# Antibody variants against a bacterial deaminase

The target was bacterial 2-iminobutanoate/2-iminopropanoate deaminase: MGNIIRKDTNNRMSQIVIHNDTMYLAGQVGSVETKDVSTQTSEVLNKIDNLLKNAGSDKTKILSAIIYLSNISDFNKMNKVWDNWLPENCAPARATIEAKLVLPKLLVEISIIATR

The starting antibody Fv, with each chain numbered sequentially, was: VH: EVQLVQSGAEVKKPGESLKISCKGSGYIFTWQSIGWVRQMPGKGLEWMGLIYISDSNTEYSPSFQGQVTISADKSITTAYLQWSSLKASDTAMYYCARVYNSRGEFSISWGQGTLVTVSS VL: DIVMTQTPLSSPVTLGQPASISCRSSQSLYLFELGDQLSWLQQRPGQPPRLLIYEASKRYSGVPDRFSGSGAGTDFTLKISRVEAEDVGVYYCMQSKEDPKTFGGGTKVEIK

Co-folded model of the target and the binder:
């Protein structure tokens, strides 16, 4: 029987849902007080690190990542931060798309699935 | 924990230059902006402007545009507020502030303030 | 710039009695997913400002429950249910919907 564990839950969503050894993170965004995509990407990746660590995992165990950019021209700036953050030989299955995010000042959102 | 530590009180004469500082710790300095707030004696709070540390881009409130310079030095995690020629009307308390505002998370951290007195 | 109008200017109150402070903005402060971008700040004598309430009604960590915020859109209220001696100071509303951030004129709360 698979147990579902939900962490940091409100009426609408959980920050982490764990079923068996698979972890599903809510989409992570940076601060609207942060102006550029490189800095927002760093904030988002730091939030992901903290969520994974608090749930007994780490970035070497990421299985899937979907990266949403408000402007696809930010692809290279985002990737410089991502590539610097990612450990050797741990690249997840990844997609990057352009999407209008919920607020104009949000430039990047990252959705993560990881294992424990 | 986020801490903003400002430089000490200054007593100056009209026409002198001044640069006051705000040193951040407890967070990644280059990820955030630093704002400056003026409080004239017995008056309320006024937002002066901010600097985005990552690219040094500044935004000023209209009444402060051209009146002060906001800058930063990433290597020592410090932001600055600077006057080229002080006036008596610049006498005030000056605060630095960091505003964090993300989905489900909000905070404001304040420096302790720097009193600037400009008198003959 | 968003104009913040705060009343009253002064609120002398008997110890243990409630205080109520009003703030009105020149435009709606609502941002999707972030809520009403209205904060209440407390400035005790000789101290920097301190965050009390954010998103109009959410108490910041460590803030006593005698402080409450309400309102939406353009009209907001801060209430202190039972004023204590340590609540003496000036209270400001602040909007963070857009730059430049702007403040209300302040309300001095004092014990009469």

All structures and binding outcomes here were predicted by computation, and none was measured in an experiment.

## CDR-L1 and the base of CDR-H3

The first candidate, F to P at position 32 of the light chain, ranked better and became the running best. The phenylalanine had rested against target V102, whereas proline met both V102 and L103. Its compact ring may have fitted this nonpolar patch more closely or steadied the loop.

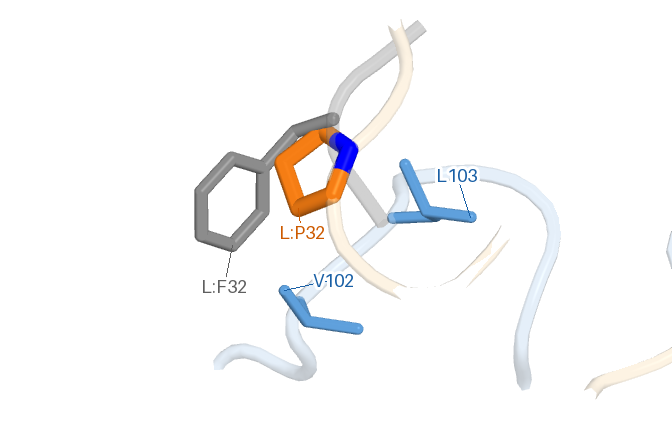
Light F to P at position 32 is shown with the old side chain in gray, the new in orange, and target V102 and L103 in blue. In every panel, a dashed line is a polar contact in that particular model; the text counts only contacts that most of the models share.

Changing L to D at light position 34 brought a predicted loss. Leucine had lain against target V32 and L103, but the aspartate could not be placed reliably. A charge was probably unwelcome between these hydrophobic side chains.

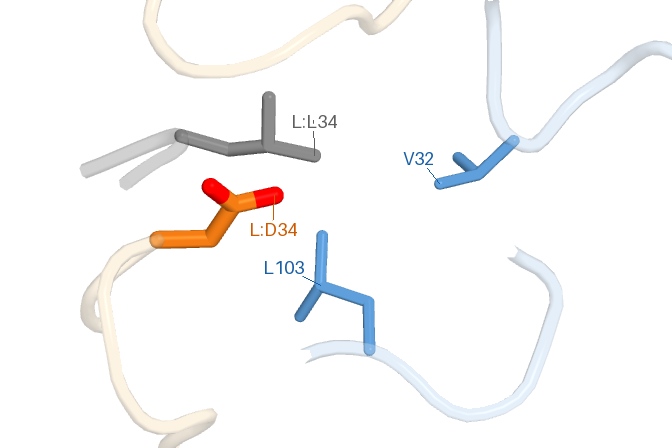
Light L to D at position 34 appears with target V32 and L103.

With V to W at heavy position 99, the ranking stayed about level, and valine was kept. Both side chains leaned on target E33, so the larger ring found no new partner. Elsewhere, heavy W31, light P32 and light D99 lost contacts with target T34, V102 and K105, respectively, at no evident cost.

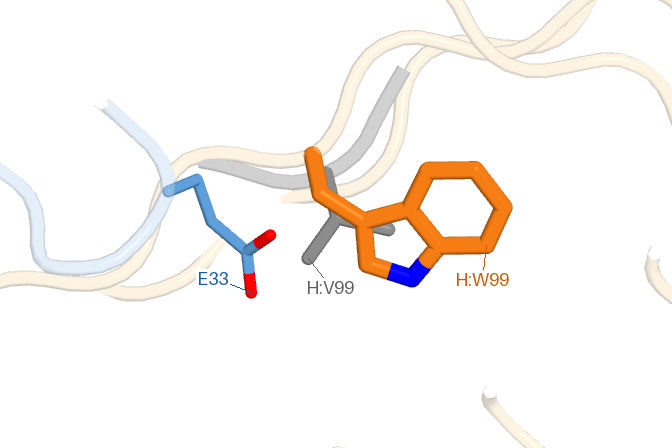
Heavy V to W at position 99 is drawn beside target E33.

L to F at light position 34 gave a predicted gain and was carried forward. Phenylalanine retained the contacts with target V32 and L103 and extended to V29 and L106. Taken with the aspartate result, this suggested that the site rewarded broad nonpolar coverage.

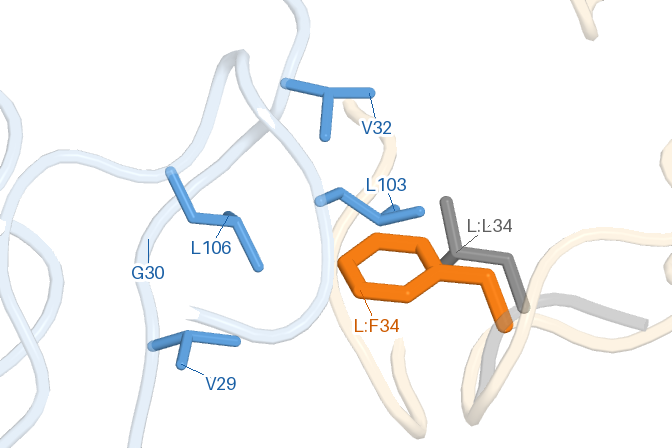
Light L to F at position 34 is shown among target V29, G30, V32, L103 and L106.

## CDR-H2 and CDR-H1

A candidate with D to L at heavy position 55 ranked about the same as the running best and was set aside. A salt bridge to target K35 gave way to packing against K35 and D36. Lysine offers a hydrocarbon stem as well as a charged tip, so one kind of contact may have compensated for the other.

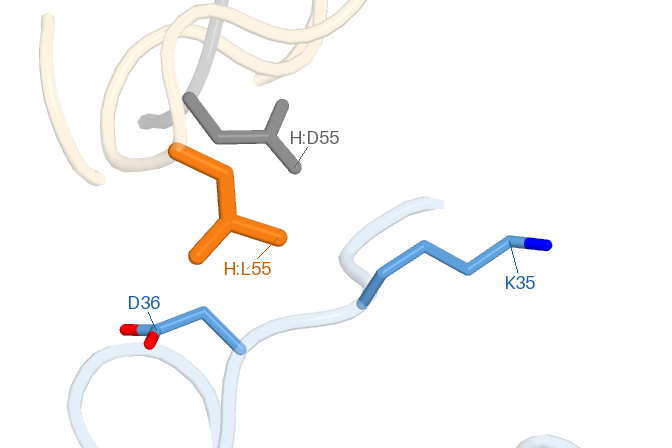
Heavy D to L at position 55 appears with target K35 and D36.

W to H at heavy position 31 made little difference to the ranking, and tryptophan stayed. Its broad ring had covered T39, S42 and E43 on a target helix, while histidine reached only T39. Heavy R103 also lost its salt bridge to target E109. The contacts did not explain why these losses were tolerated.

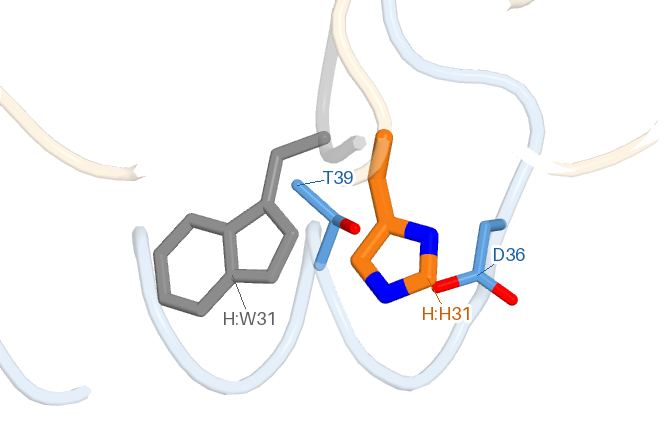
Heavy W to H at position 31 is shown near target D36 and T39, with the old binder laid onto the new pose.

## CDR-L1 and the length of CDR-H3

The mutation E to Y at light position 33 ranked worse. Tyrosine touched target V102, as glutamate had, but heavy R103 lost its contacts with target V29 and E109. Heavy S33 and Y52 picked up contacts with target E33, so the cost may have come from a wider rearrangement.

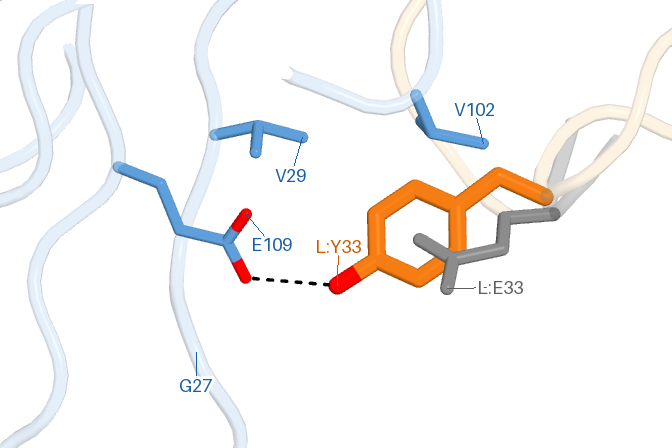
Light E to Y at position 33 is drawn with target G27, V29, V102 and E109.

N to A at heavy position 101 produced a predicted loss. The backbone hydrogen bonds with target S31 and V32 survived, but the packing against V32 and E33 disappeared. Alanine was apparently too short to cover this target loop.

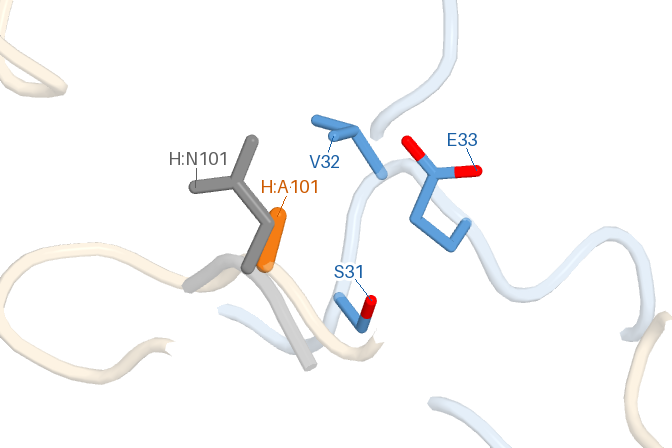
Heavy N to A at position 101 appears beside target S31, V32 and E33.

A candidate carrying E to M at light position 33 ranked worse than the running best. Methionine kept the contact with target V102 and added V29, which heavy R103 ceased to touch. Both replacements at this position had thus cost the arginine that contact, hinting that glutamate suited the neighboring loop better than a larger, uncharged residue did.

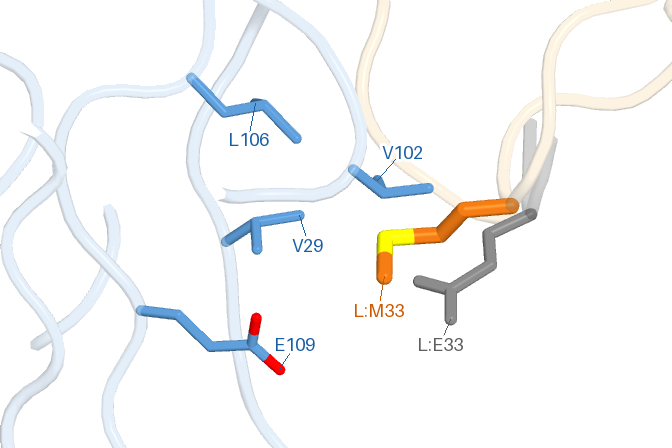
Light E to M at position 33 is shown with target V29, V102, L106 and E109.

For V to K at heavy position 99, the result was a predicted loss. Lysine preserved the packing against target E33 and even formed a salt bridge with it. Since bulky tryptophan had been tolerated, charge was the likelier problem: a salt bridge does not always repay the cost of stripping water from a lysine.

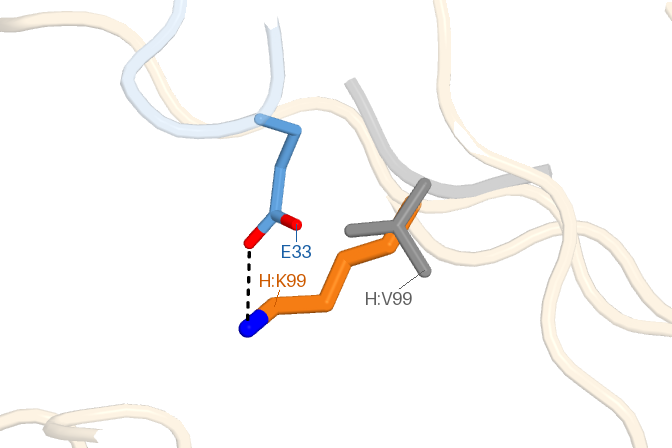
Heavy V to K at position 99 is drawn next to target E33.

R to P at heavy position 103 ranked worse. Arginine had made hydrogen bonds with the backbone of target G27 and with K47, paired with E109 and lain against V29. Proline kept only the V29 contact, and neighboring heavy S102 lost its hydrogen bonds to the backbone of target V29 and G30. The rigid ring, which cannot donate a hydrogen bond, may also have distorted the loop.

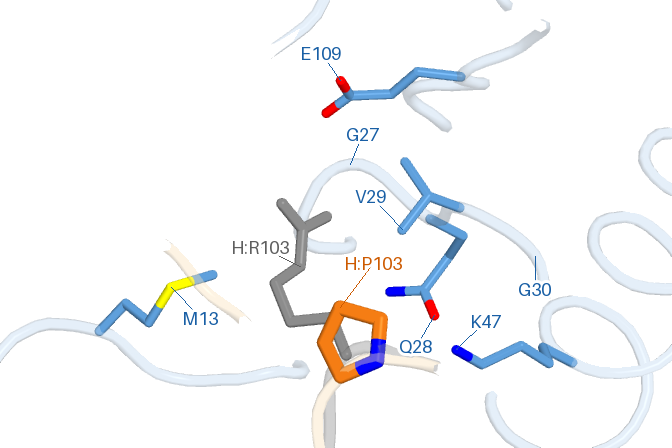
Heavy R to P at position 103 appears with target residues including G27, V29, G30, K47 and E109.

Combining Y to L at heavy position 100 with L to F at light position 31 led to a large predicted loss. The heavy tyrosine had rested on target S31, which leucine only grazed, while light position 31 stayed against target L103. The contacts pointed toward the heavy mutation, but the pair did not separate the two effects.

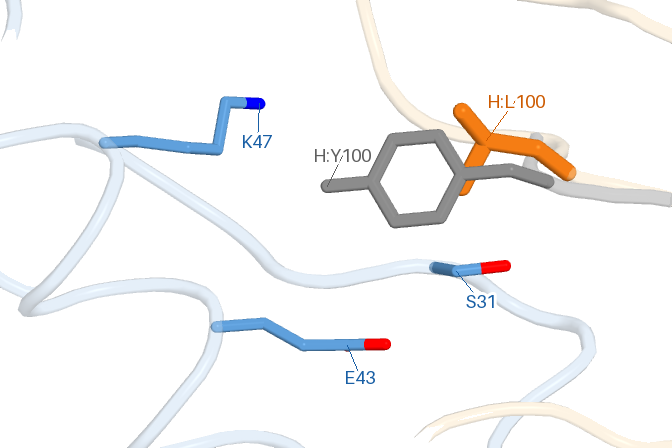
Heavy Y to L at position 100 is shown with target S31, E43 and K47.

With R to L at heavy position 103, the candidate ranked worse. Leucine merely brushed target V29 and K47 and made none of the arginine's polar contacts, and a new salt bridge between light E33 and target R12 did not make up the difference. Because leucine and proline both fell short, the arginine's reach and hydrogen bonding probably mattered beyond any effect on loop shape.

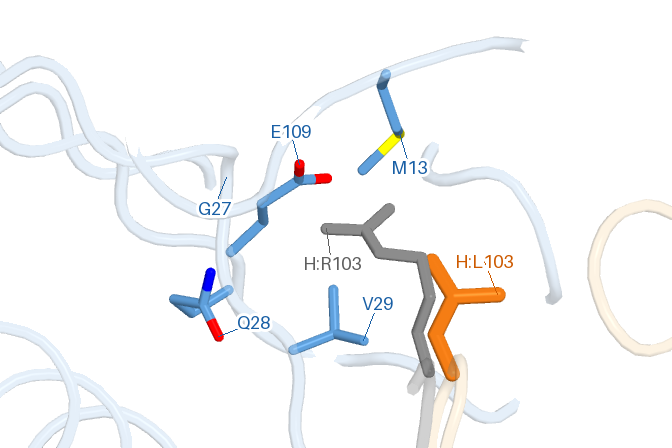
Heavy R to L at position 103 is drawn among target M13, G27, Q28, V29 and E109.

## CDR-H1, CDR-H3 and CDR-L3

Together, W to H at heavy position 31 and V to I at heavy position 99 left the ranking essentially unchanged, and neither was kept. Histidine gave up the tryptophan's packing on target T39, S42 and E43 and found no lasting partner. Isoleucine sat against target E33 as valine had. This agreed with the earlier tolerance of histidine at the first site and tryptophan at the second.

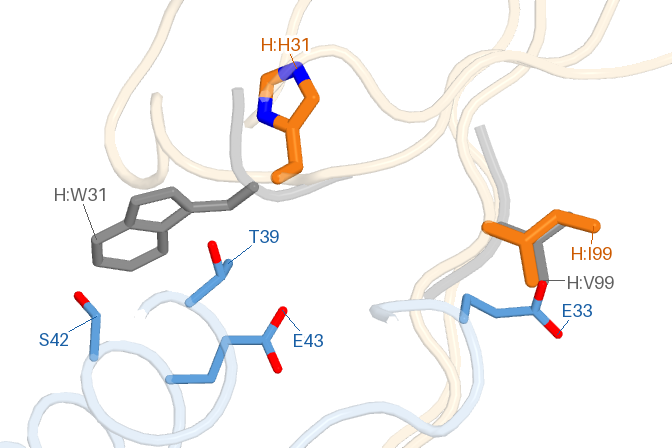
Heavy W to H at position 31 and V to I at position 99 appear with target E33, T39, S42 and E43.

Pairing Q to Y at heavy position 32 with D to N at light position 99 yielded a predicted gain, and both entered the running best. The heavy mutation traded a glancing contact with target E43 for an equally faint one with target E33. The light mutation sacrificed a salt bridge to target K105 but removed a negative charge from beside target E33. Heavy Y52, S54 and N57 also gained contacts with target E33, D36 and K35, respectively. Relief of repulsion was a plausible cause, though neither mutation was tested alone.

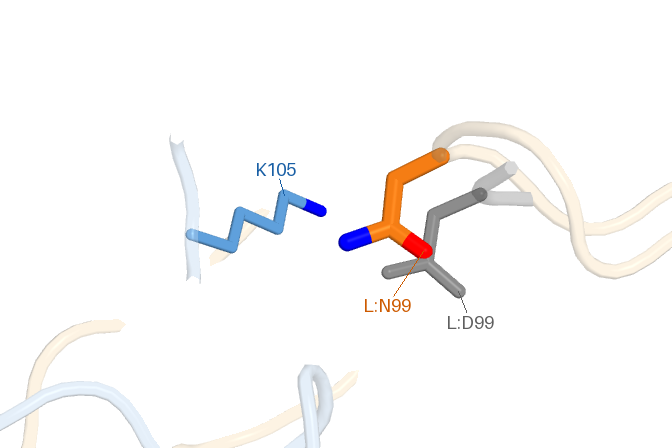
Light D to N at position 99 is shown beside target K105.

Y to A at heavy position 100 ranked far worse. In the running best, tyrosine had packed against target S31 and E43 and hydrogen-bonded to E43 and K47, whereas alanine only skimmed target E33. Heavy S102 also lost its bond to target G30, and heavy E105 its salt bridge to target K47. The tyrosine seemed both to grip the target and to support its own loop, consistent with the large loss when leucine occupied this position.

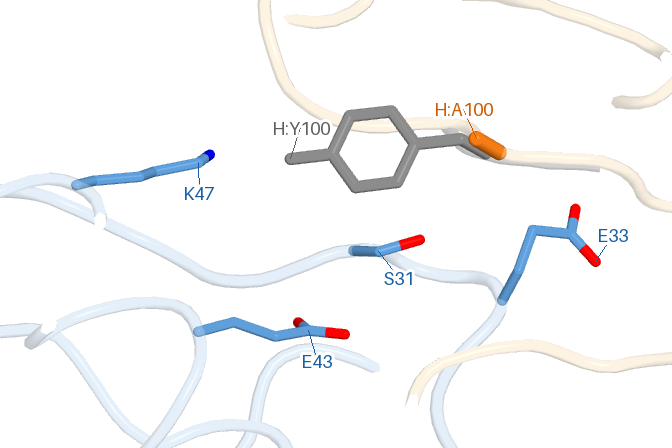
Heavy Y to A at position 100 is drawn with target S31, E33, E43 and K47.

## The whole interface

The best candidate overall carried F to P at position 32, L to F at position 34 and D to N at position 99 in the light chain, plus Q to Y at position 32 in the heavy chain. It ranked far better than the start, and its interface was predicted with confidence.

Its sequence was: VH: EVQLVQSGAEVKKPGESLKISCKGSGYIFTWYSIGWVRQMPGKGLEWMGLIYISDSNTEYSPSFQGQVTISADKSITTAYLQWSSLKASDTAMYYCARVYNSRGEFSISWGQGTLVTVSS VL: DIVMTQTPLSSPVTLGQPASISCRSSQSLYLPEFGDQLSWLQQRPGQPPRLLIYEASKRYSGVPDRFSGSGAGTDFTLKISRVEAEDVGVYYCMQSKENPKTFGGGTKVEIK

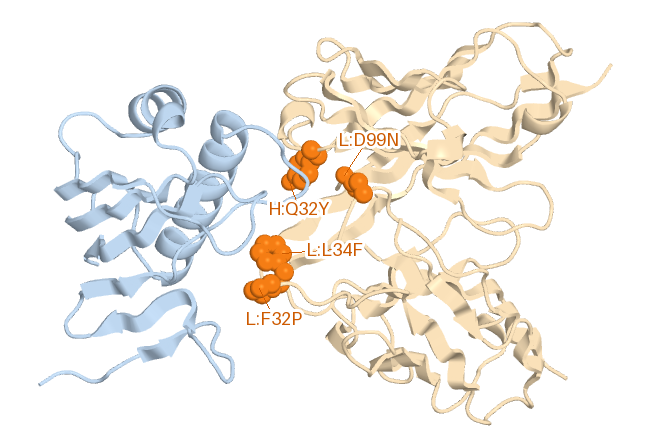
The final complex is shown with the target in pale blue, the binder in pale orange and the side chains that differ from the start as orange spheres.

The predictions favored a CDR-H3 that combined packing with hydrogen bonds along the target loop from G27 to E33 and the nearby helix. That meant an aromatic ring with a hydroxyl at heavy position 100, asparagine at 101 and arginine at 103, with the unvaried heavy S102 bonding to the target backbone. In the light chain, they favored proline at 32 and a large nonpolar ring at 34, covering the hydrophobic patch of target V32, V102, L103 and L106. Near target E33, they preferred an uncharged residue at heavy position 99, and light N99 paired with heavy Y32. Heavy positions 31 and 55 tolerated the replacements tried.

The changes to avoid, on these predictions, were smaller nonpolar residues at heavy positions 100, 101 and 103, aspartate at light 34, tyrosine or methionine in place of light E33, and lysine at heavy 99, even though it formed a salt bridge.